The starting design is a 63-residue minibinder that lays two helices against a VOC domain-containing protein from Actinomycetes. Every structure and effect described here comes from computation, and none has been confirmed by experiment.

Target sequence: MAEQVAPAGGVGVRVVDMKLELVPIPVADVDRAKAFYADRLGFSVDVDVQPADGVRVVQVTPPGSSCSIGFGTGLAAYEGAPGSIRALHLVVADIDRARADLVDRGVDVEPVVDVGGGVRYAAFADPDGNTLTLQEMAWRTGQAF

Starting design: MSDKNLTPKERRLLRFKRKMSRLMGVMYEVAEELGIDKSDDRMAEEARRGRENILREYEEELR

Predicted starting complex, target first:
């Protein structure tokens, strides 16, 4: 239960909880993107349907996350310039291990950089140029992830 | 709820529910955006096939 903040005068305002569920990204080749996210990154393919001519929707979900990435054809959500999404952050418990695993799977992951404040990054891109960032935070590593 | 706090059985059930809700949401969004009736043969077949695949996957994970 969220704590109520009471201003001077005794009246509180409550803000409802929300959770980000799905992020669409633009890609040029749906099969190529699916292979990258599912086979190279190991994301779960939750949806892959073609309910009408020229329409395809694929949704993939990172292990341990409930938020999915979506891509496809024939819908307005997917009409952005392919590769135009920047810096989708994926939090990991151990960035050195995560980077090594992706490199072993053929993903070109940049060297880990320390960006300060207990935070480390390692960037990479999907085949269309959409960029992602592995992120480790000193207070969310190992079992605390 | 974090996945590391769930039993394997609970994780499988949540994944099943997520897949079902996502399939239904996609079919709804396509129908709304393109003006396709839910009784359209291809829409119905894709939904049916998707639900059957998700159920089959879940049942296999229980074994």
């Amino acid at each position: 239960m969220a704590e109520q903040v009471a201003p001077a005068g005794g009246v509180g305002v409550r803000v409802v909880d929300m959770k980000l569920e799905l992020v669409p990204i633009p890609v040029a080749d749906v099969d190529r993107a699916k292979a990258f996210y599912a086979d190279r990154l190991g994301f779960s393919v939750d949806v892959d349907v073609q309910p009408a001519d020229g329409v395809r929707v694929v949704q993939v979900t990172p292990p341990g996350s409930s938020c999915s990435i979506g891509f496809g054809t024939g819908l307005a959500a997917y009409e952005g310039a392919p590769g135009s999404i920047r810096a989708l952050h994926l939090v990991v418990a151990d960035i050195d291990r995560a980077r090594a695993d992706l490199v072993d799977r053929g993903v070109d992951v940049e060297p880990v950089v320390d960006v300060g404040g207990g935070v480390r990054y390692a960037a990479f891109a999907d085949p269309d140029g959409n960029t992602l960032t592995l992120q480790e935070m000193a207070w969310r590593t190992g079992q605390a992830f | 709820m974090s996945d590391k706090n769930l039993t394997p059985k609970e994780r499988r059930l949540l994944r099943f529910k997520r897949k079902m809700s996502r399939l239904m949401g996609v079919m709804y969004e396509v129908a709304e955006e393109l003006g396709i009736d839910k009784s359209d043969d291809r829409m119905a077949e894709e939904a049916r096939r998707g639900r059957e695949n998700i159920l089959r996957e879940y049942e296999e994970e229980l074994r």

The binder's first helix runs across the target's strands and adjoining loops. Toward one end, binder Arg18 forms a salt bridge with target Asp46, which binder Lys19 also touches. Binder Arg22 pairs with target Glu21 and hydrogen-bonds to Ser68 and the backbone of Glu21 and Ser66. Farther along, binder Val26, Met27, Val30 and Leu34 meet a nonpolar surface made of target Val47, Pro51, Val55, Val57 and Leu75. From the second helix, binder Arg42, Met43 and Glu46 gather around the target loop from Gln50 to Asp53.

The first trial is R22Y/E46D, and predicted affinity is sharply down. The variant cannot be placed reliably on the target, so its contacts are unknown. Tyrosine lacks the charge that binder Arg22 offers target Glu21, and aspartate has less reach than binder Glu46 toward target Gln50. Either change could be responsible.

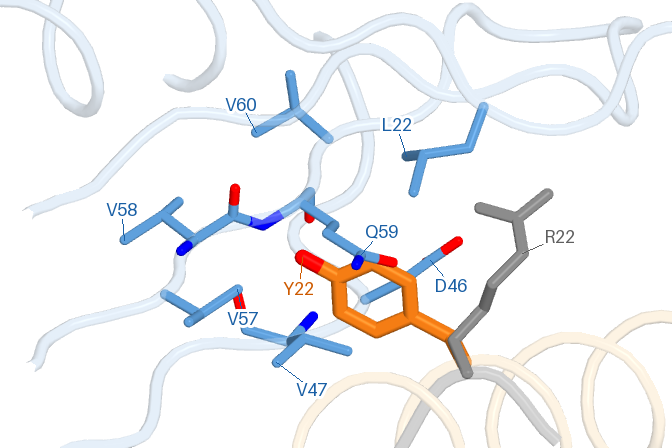
R22Y overlaid on the earlier design's pose near target Asp46, Val47 and Gln59, with the old side chain gray, the new one orange and target residues blue. In every panel, a dashed line is a polar contact in that particular model; the discussion ignores those that don't recur across predictions.

Against the working design, still the starting sequence, K4E/R22A/L23Y lowers predicted affinity. Binder Ala22 only grazes target Val47 and Gln59, giving up the arginine's salt bridge and hydrogen bonds. Binder Tyr23 settles against target Val49 more fully than leucine does, while position 4 stays marginal to the target's C-terminal tail. Binder Glu46 also loses its bond to the target Gln50 backbone. The missing arginine is a plausible cause, though the trial does not isolate it.

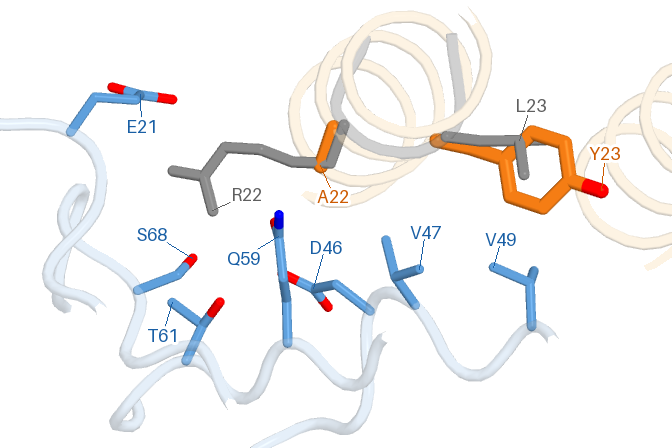
R22A and L23Y, with target Glu21, Val47, Val49, Gln59 and Ser68.

If M24E is made, binding is expected to improve. Position 24, in the binder's first helix, has no consistent contact with the target as either methionine or glutamate, so the contacts do not explain the gain. An indirect effect on this positively charged stretch of helix is possible. M24E enters the working design.

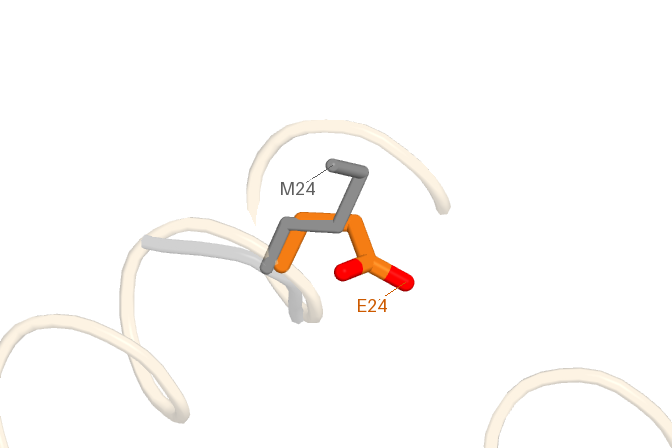
M24E, with no target residue close enough to be drawn.

With R42N, the binder's predicted affinity ranks below that of the working design. Arg42 reaches from the second helix along target Pro51 and Ala52 to pair with Asp53. Asparagine still bonds to the Gln50 backbone and adds a bond to that of Pro51, but it loses the packing and the salt bridge. Backbone hydrogen bonds alone seem a poor substitute for a long, positive side chain beside this loop.

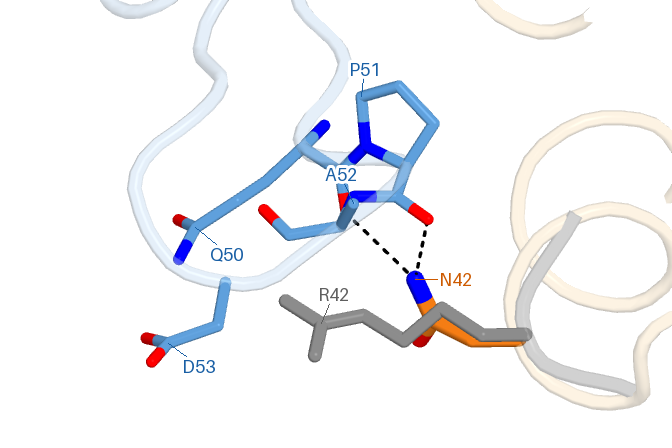
R42N, with target Gln50, Pro51, Ala52 and Asp53.

The binder with R22M/L23Q/E46Y is predicted to underperform the working design by a wide margin. Binder Met22 rests against target Asp46, Val47 and Gln59 but makes none of the arginine's polar contacts. Binder Arg18 shifts from target Thr61 toward the vacated Glu21 and Ser66, evidently without rescuing the design. Binder Gln23 stays peripheral, and Tyr46 keeps the glutamate's contacts, although neighboring Arg42 loses its hold on target Gln50 and Pro51. Both helices are disturbed, so the loss cannot be assigned to one change.

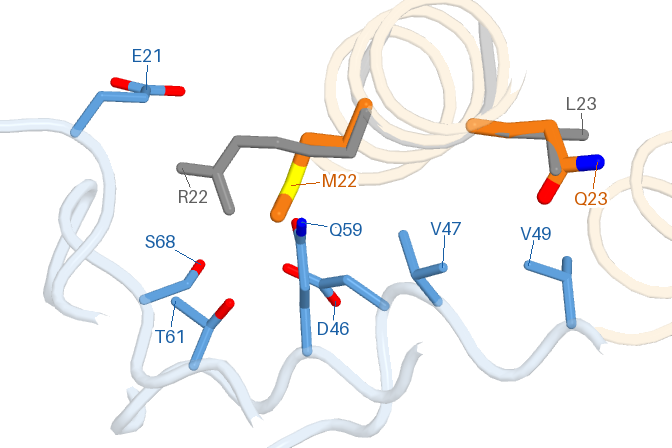
R22M and L23Q, with target Glu21, Asp46, Val47, Val49 and Gln59.

Under L34G, the modelled interface becomes weaker. Leu34, near the end of the binder's first helix, leans on target Leu75, and glycine has no side chain to do so. Binder Met27 also slips off target Pro51. The cost probably reflects lost nonpolar contact, perhaps compounded by glycine's tendency to loosen a helix.

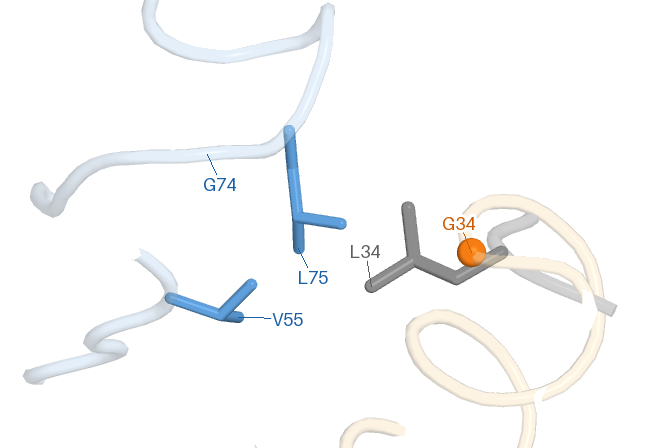
L34G, with target Val55, Gly74 and Leu75.

For E46M, predicted affinity is down. Binder Met46 lies along target Val49, Gln50 and Pro51 but drops the glutamate's hydrogen bond to the Gln50 backbone. Binder Arg42 picks up a bond to the target Pro51 backbone, while Met27 loses contact with that proline. Extra nonpolar contact at position 46 apparently does not repay these losses.

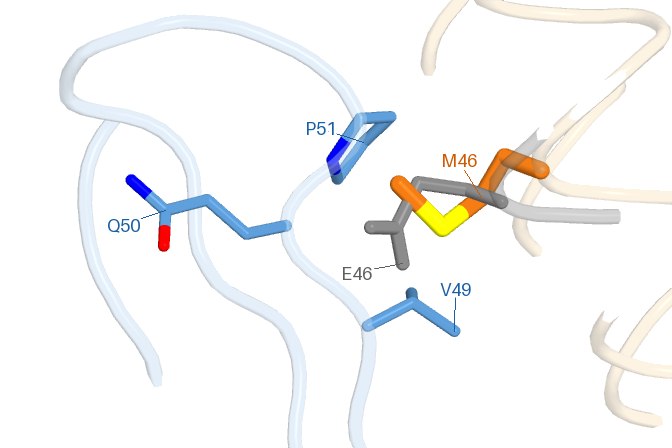
E46M, with target Val49, Gln50 and Pro51.

Relative to the working design, D3T/R18Q/R22L reduces computed affinity. Binder Thr3 loses the aspartate's contact, here with target Met1, and Gln18 gives up both the salt bridge to target Asp46 and the contact with Thr61. Binder Leu22 merely skims the site that arginine fills. Elsewhere, binder Leu34 gains target Val55 and Met27 loses Pro51. Removing both positive charges that face target Glu21 and Asp46 is the likeliest explanation, though their separate costs are unknown.

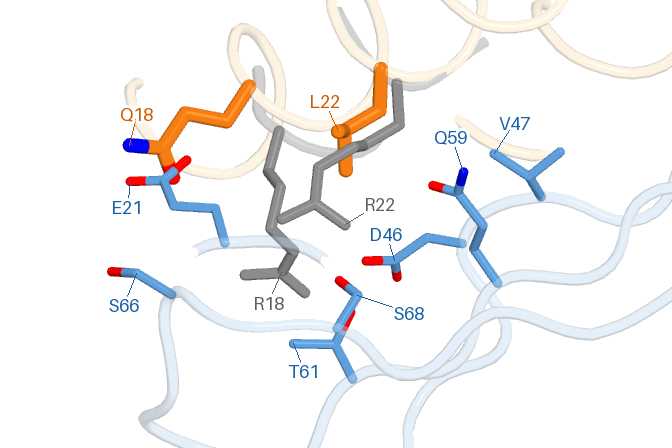
R22L and R18Q, with target Glu21, Asp46, Thr61, Ser66 and Ser68.

If R22K/M27F/E46R is introduced, the prediction is for better binding. Binder Lys22 preserves the salt bridge to target Glu21 and the hydrogen bond to Ser68, and also touches Asp46. Binder Phe27 covers target Val49 as well as Pro51. Binder Arg46 keeps the bond to the target Gln50 backbone, adds one to Ala52 and pairs with Asp53, replacing a negative charge with a positive one near an acidic residue.

These gains appear to outweigh the contacts that binder Arg18, Leu34 and Arg42 lose with target Thr61, Leu75 and Gln50, respectively. The trial cannot divide the credit, and all three changes join M24E in the working design.

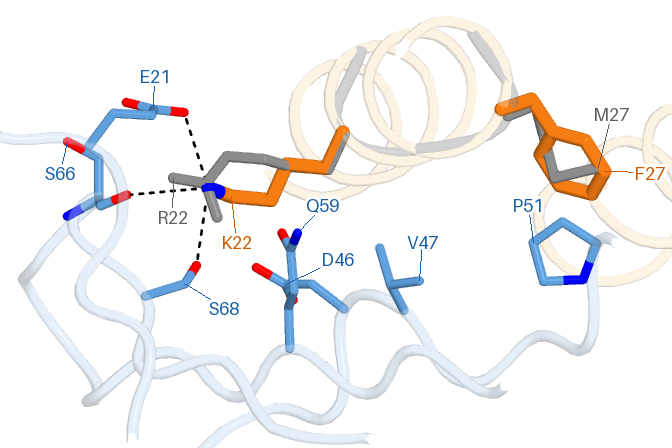
R22K and M27F, with target Glu21, Asp46, Val47, Pro51 and Ser68.

With V26D/F27L/V30I, the binder falls far below the working design in predicted binding. No dependable bound arrangement emerges. All three positions lie on the nonpolar face of the first helix. Binder Asp26 would put a charge against target Val47 and Val57, Leu27 offers less surface than phenylalanine, and Ile30 adds bulk among target Pro51, Val55 and Leu75. Any of these could contribute.

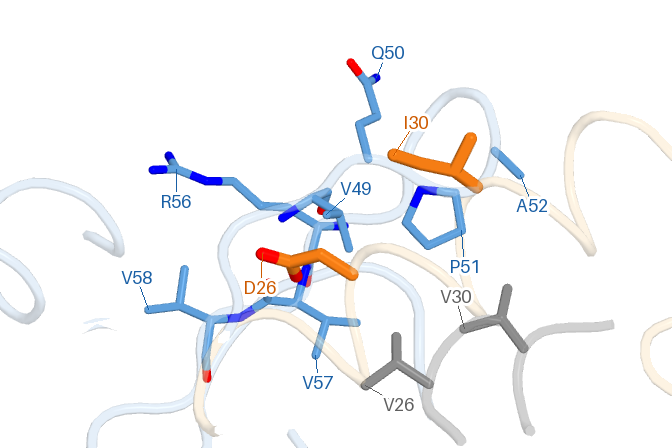
V30I and V26D overlaid on the earlier design's pose, with target Val49, Pro51 and Val57.

The binder with K19L/V30M is expected to trail the working design badly. Its position on the target is too uncertain to read new contacts. In the working design, binder Lys19 touches target Asp46 and hydrogen-bonds to the Val45 backbone, a bond that a leucine side chain cannot make. Methionine also lengthens the side chain at position 30, and the two effects cannot be separated.

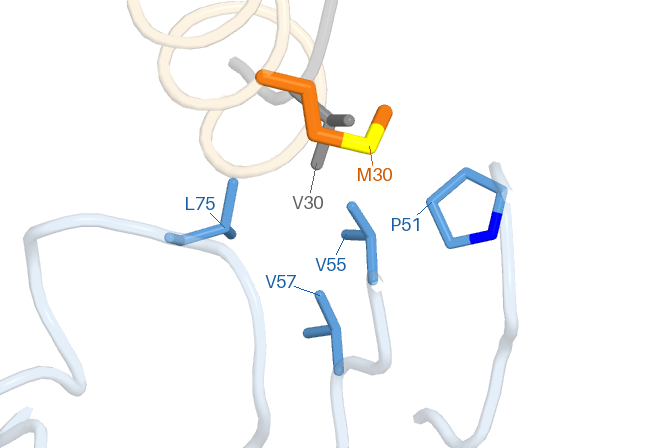
V30M, with target Pro51, Val55, Val57 and Leu75.

Under V30R, the predicted interface becomes much weaker, and the binder again finds no well-defined placement. Its Val30 normally sits among target Pro51, Val55 and Leu75. Arginine is both much larger and charged, so crowding and the burial of a charge are each reasonable explanations.

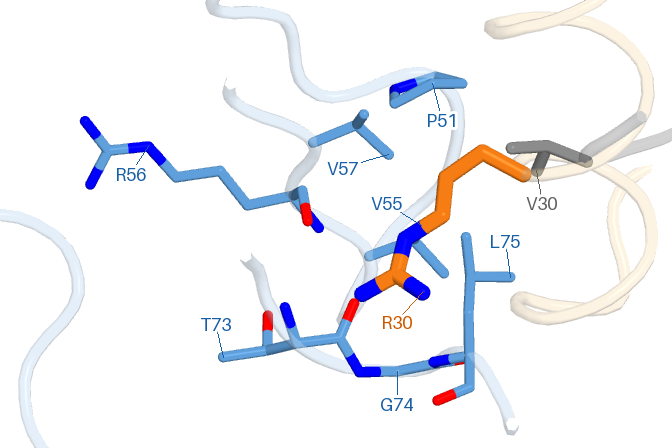
V30R overlaid on the earlier design's pose, with target Pro51, Val55, Val57 and Leu75.

For V30L, computed affinity drops steeply. Leucine is nonpolar and only one carbon larger than valine, yet it too leaves the complex without a trustworthy model. Charge therefore cannot be the whole story at binder position 30. Together with the isoleucine, methionine and arginine variants, this suggests that the space among target Pro51, Val55 and Leu75 suits valine's size and shape and has little room for more.

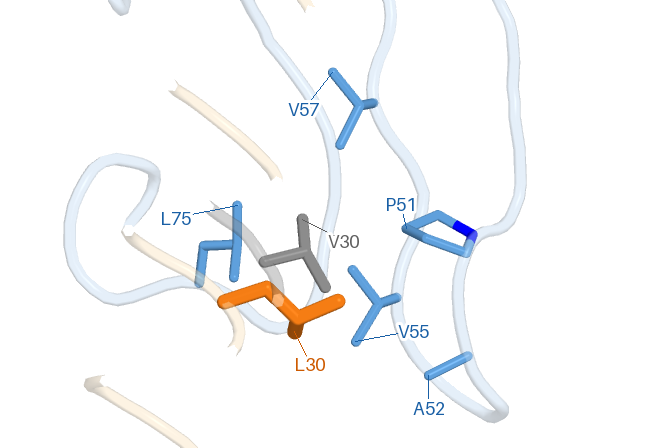
V30L, with target Pro51, Ala52, Val55, Val57 and Leu75.

Measured against the working design's prediction, F27V lowers expected affinity. Binder Val27 no longer reaches target Val49 or Pro51. Binder Val26 also loses target Val47, and Arg46 lies less closely against Gln50. This single change supports a real contribution from Phe27: the position seems to need enough nonpolar bulk to span the gap to the target.

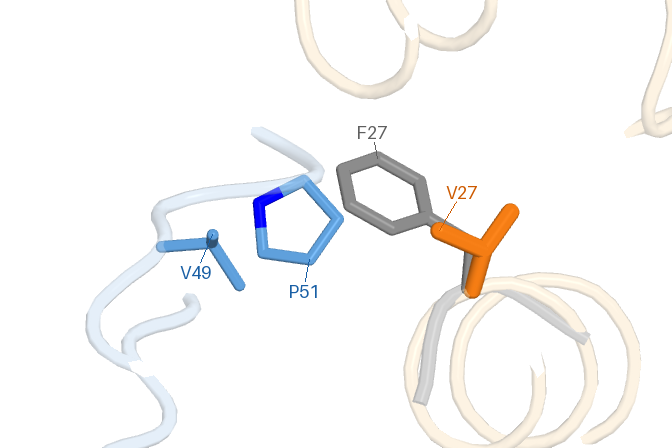
F27V, with target Val49 and Pro51.

If D3E is made, predicted binding is essentially unchanged. In the binder's N-terminal loop, either acidic side chain just brushes target Gly64. Extra length seems to matter little at so marginal a contact, and the working design keeps Asp3.

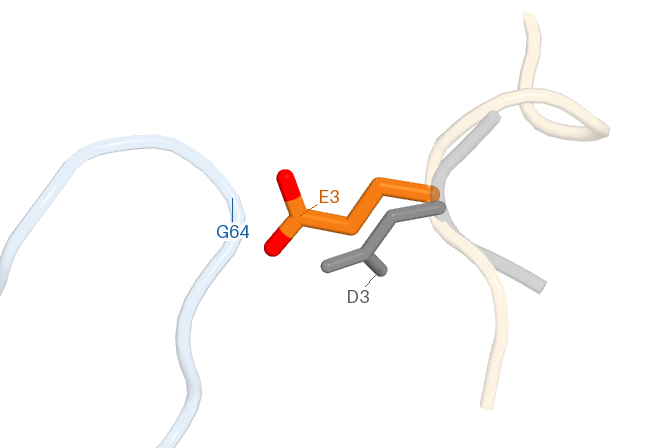
D3E, with target Gly64.

With G25N/M43F, the binder ranks above the working design in predicted affinity. Binder position 25 stays clear of the target before and after. Binder Phe43 rests on target Pro51, as methionine does, while Arg46 eases away from Gln50. The contacts offer no clear explanation. An aromatic ring may fit the proline better, or replacing glycine may steady the first helix. Both changes are kept.

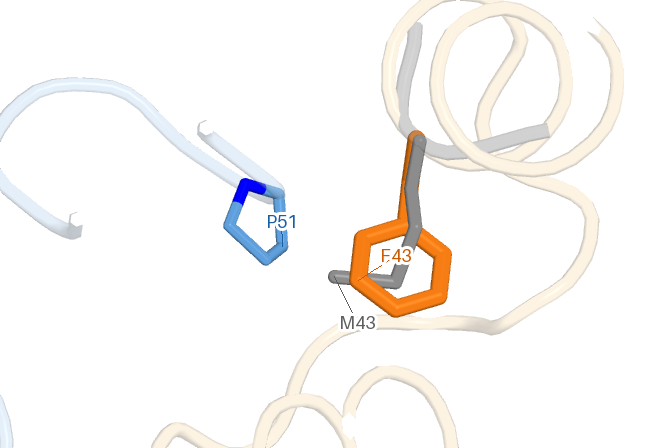
M43F, with target Pro51.

The best design overall carries R22K/M24E/G25N/M27F/M43F/E46R. It is predicted to bind far better than the starting design, and its interface is modelled with confidence. In this model, binder Leu34 again meets target Leu75, and Lys22 bonds to the backbone of target Glu21 and Ser66 as the original arginine does.

Final design: MSDKNLTPKERRLLRFKRKMSKLENVFYEVAEELGIDKSDDRFAERARRGRENILREYEEELR

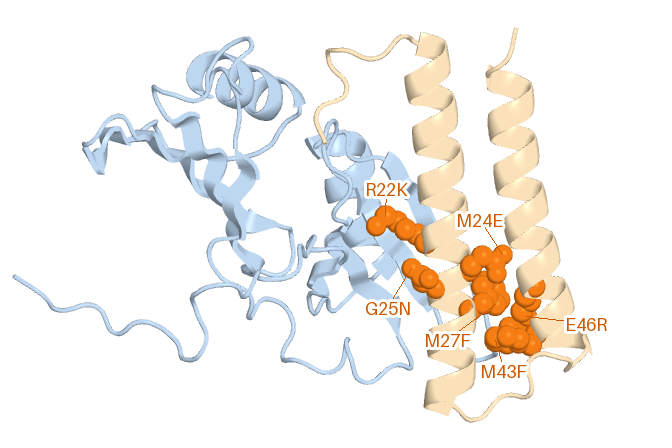
The whole final complex, with the target pale blue, the binder pale orange and side chains that differ from the start as orange spheres.

Against this target, the predictions favor a nonpolar center flanked by positive charges. The center needs valine at binder position 30, a large nonpolar side chain such as phenylalanine at 27 for target Val49 and Pro51, and leucine at 34 for target Leu75. Binder Val26 and Phe43 complete that surface, though neither is tested alone. On one flank, lysine or arginine at binder position 22 serves target Glu21 and Ser68, with Arg18 and Lys19 facing Asp46. On the other, the favored design has arginines at binder positions 42 and 46, long enough to follow the target loop from Gln50 toward Asp53.

Above all, the predictions argue against enlarging binder Val30. They also disfavor valine at 27, glycine at 34, asparagine at 42 and methionine at 46. Every variant with a neutral residue at 22 fares worse, although always in company with other changes. Binder Glu24 is worth keeping for its predicted benefit, even though it makes no lasting contact with the target.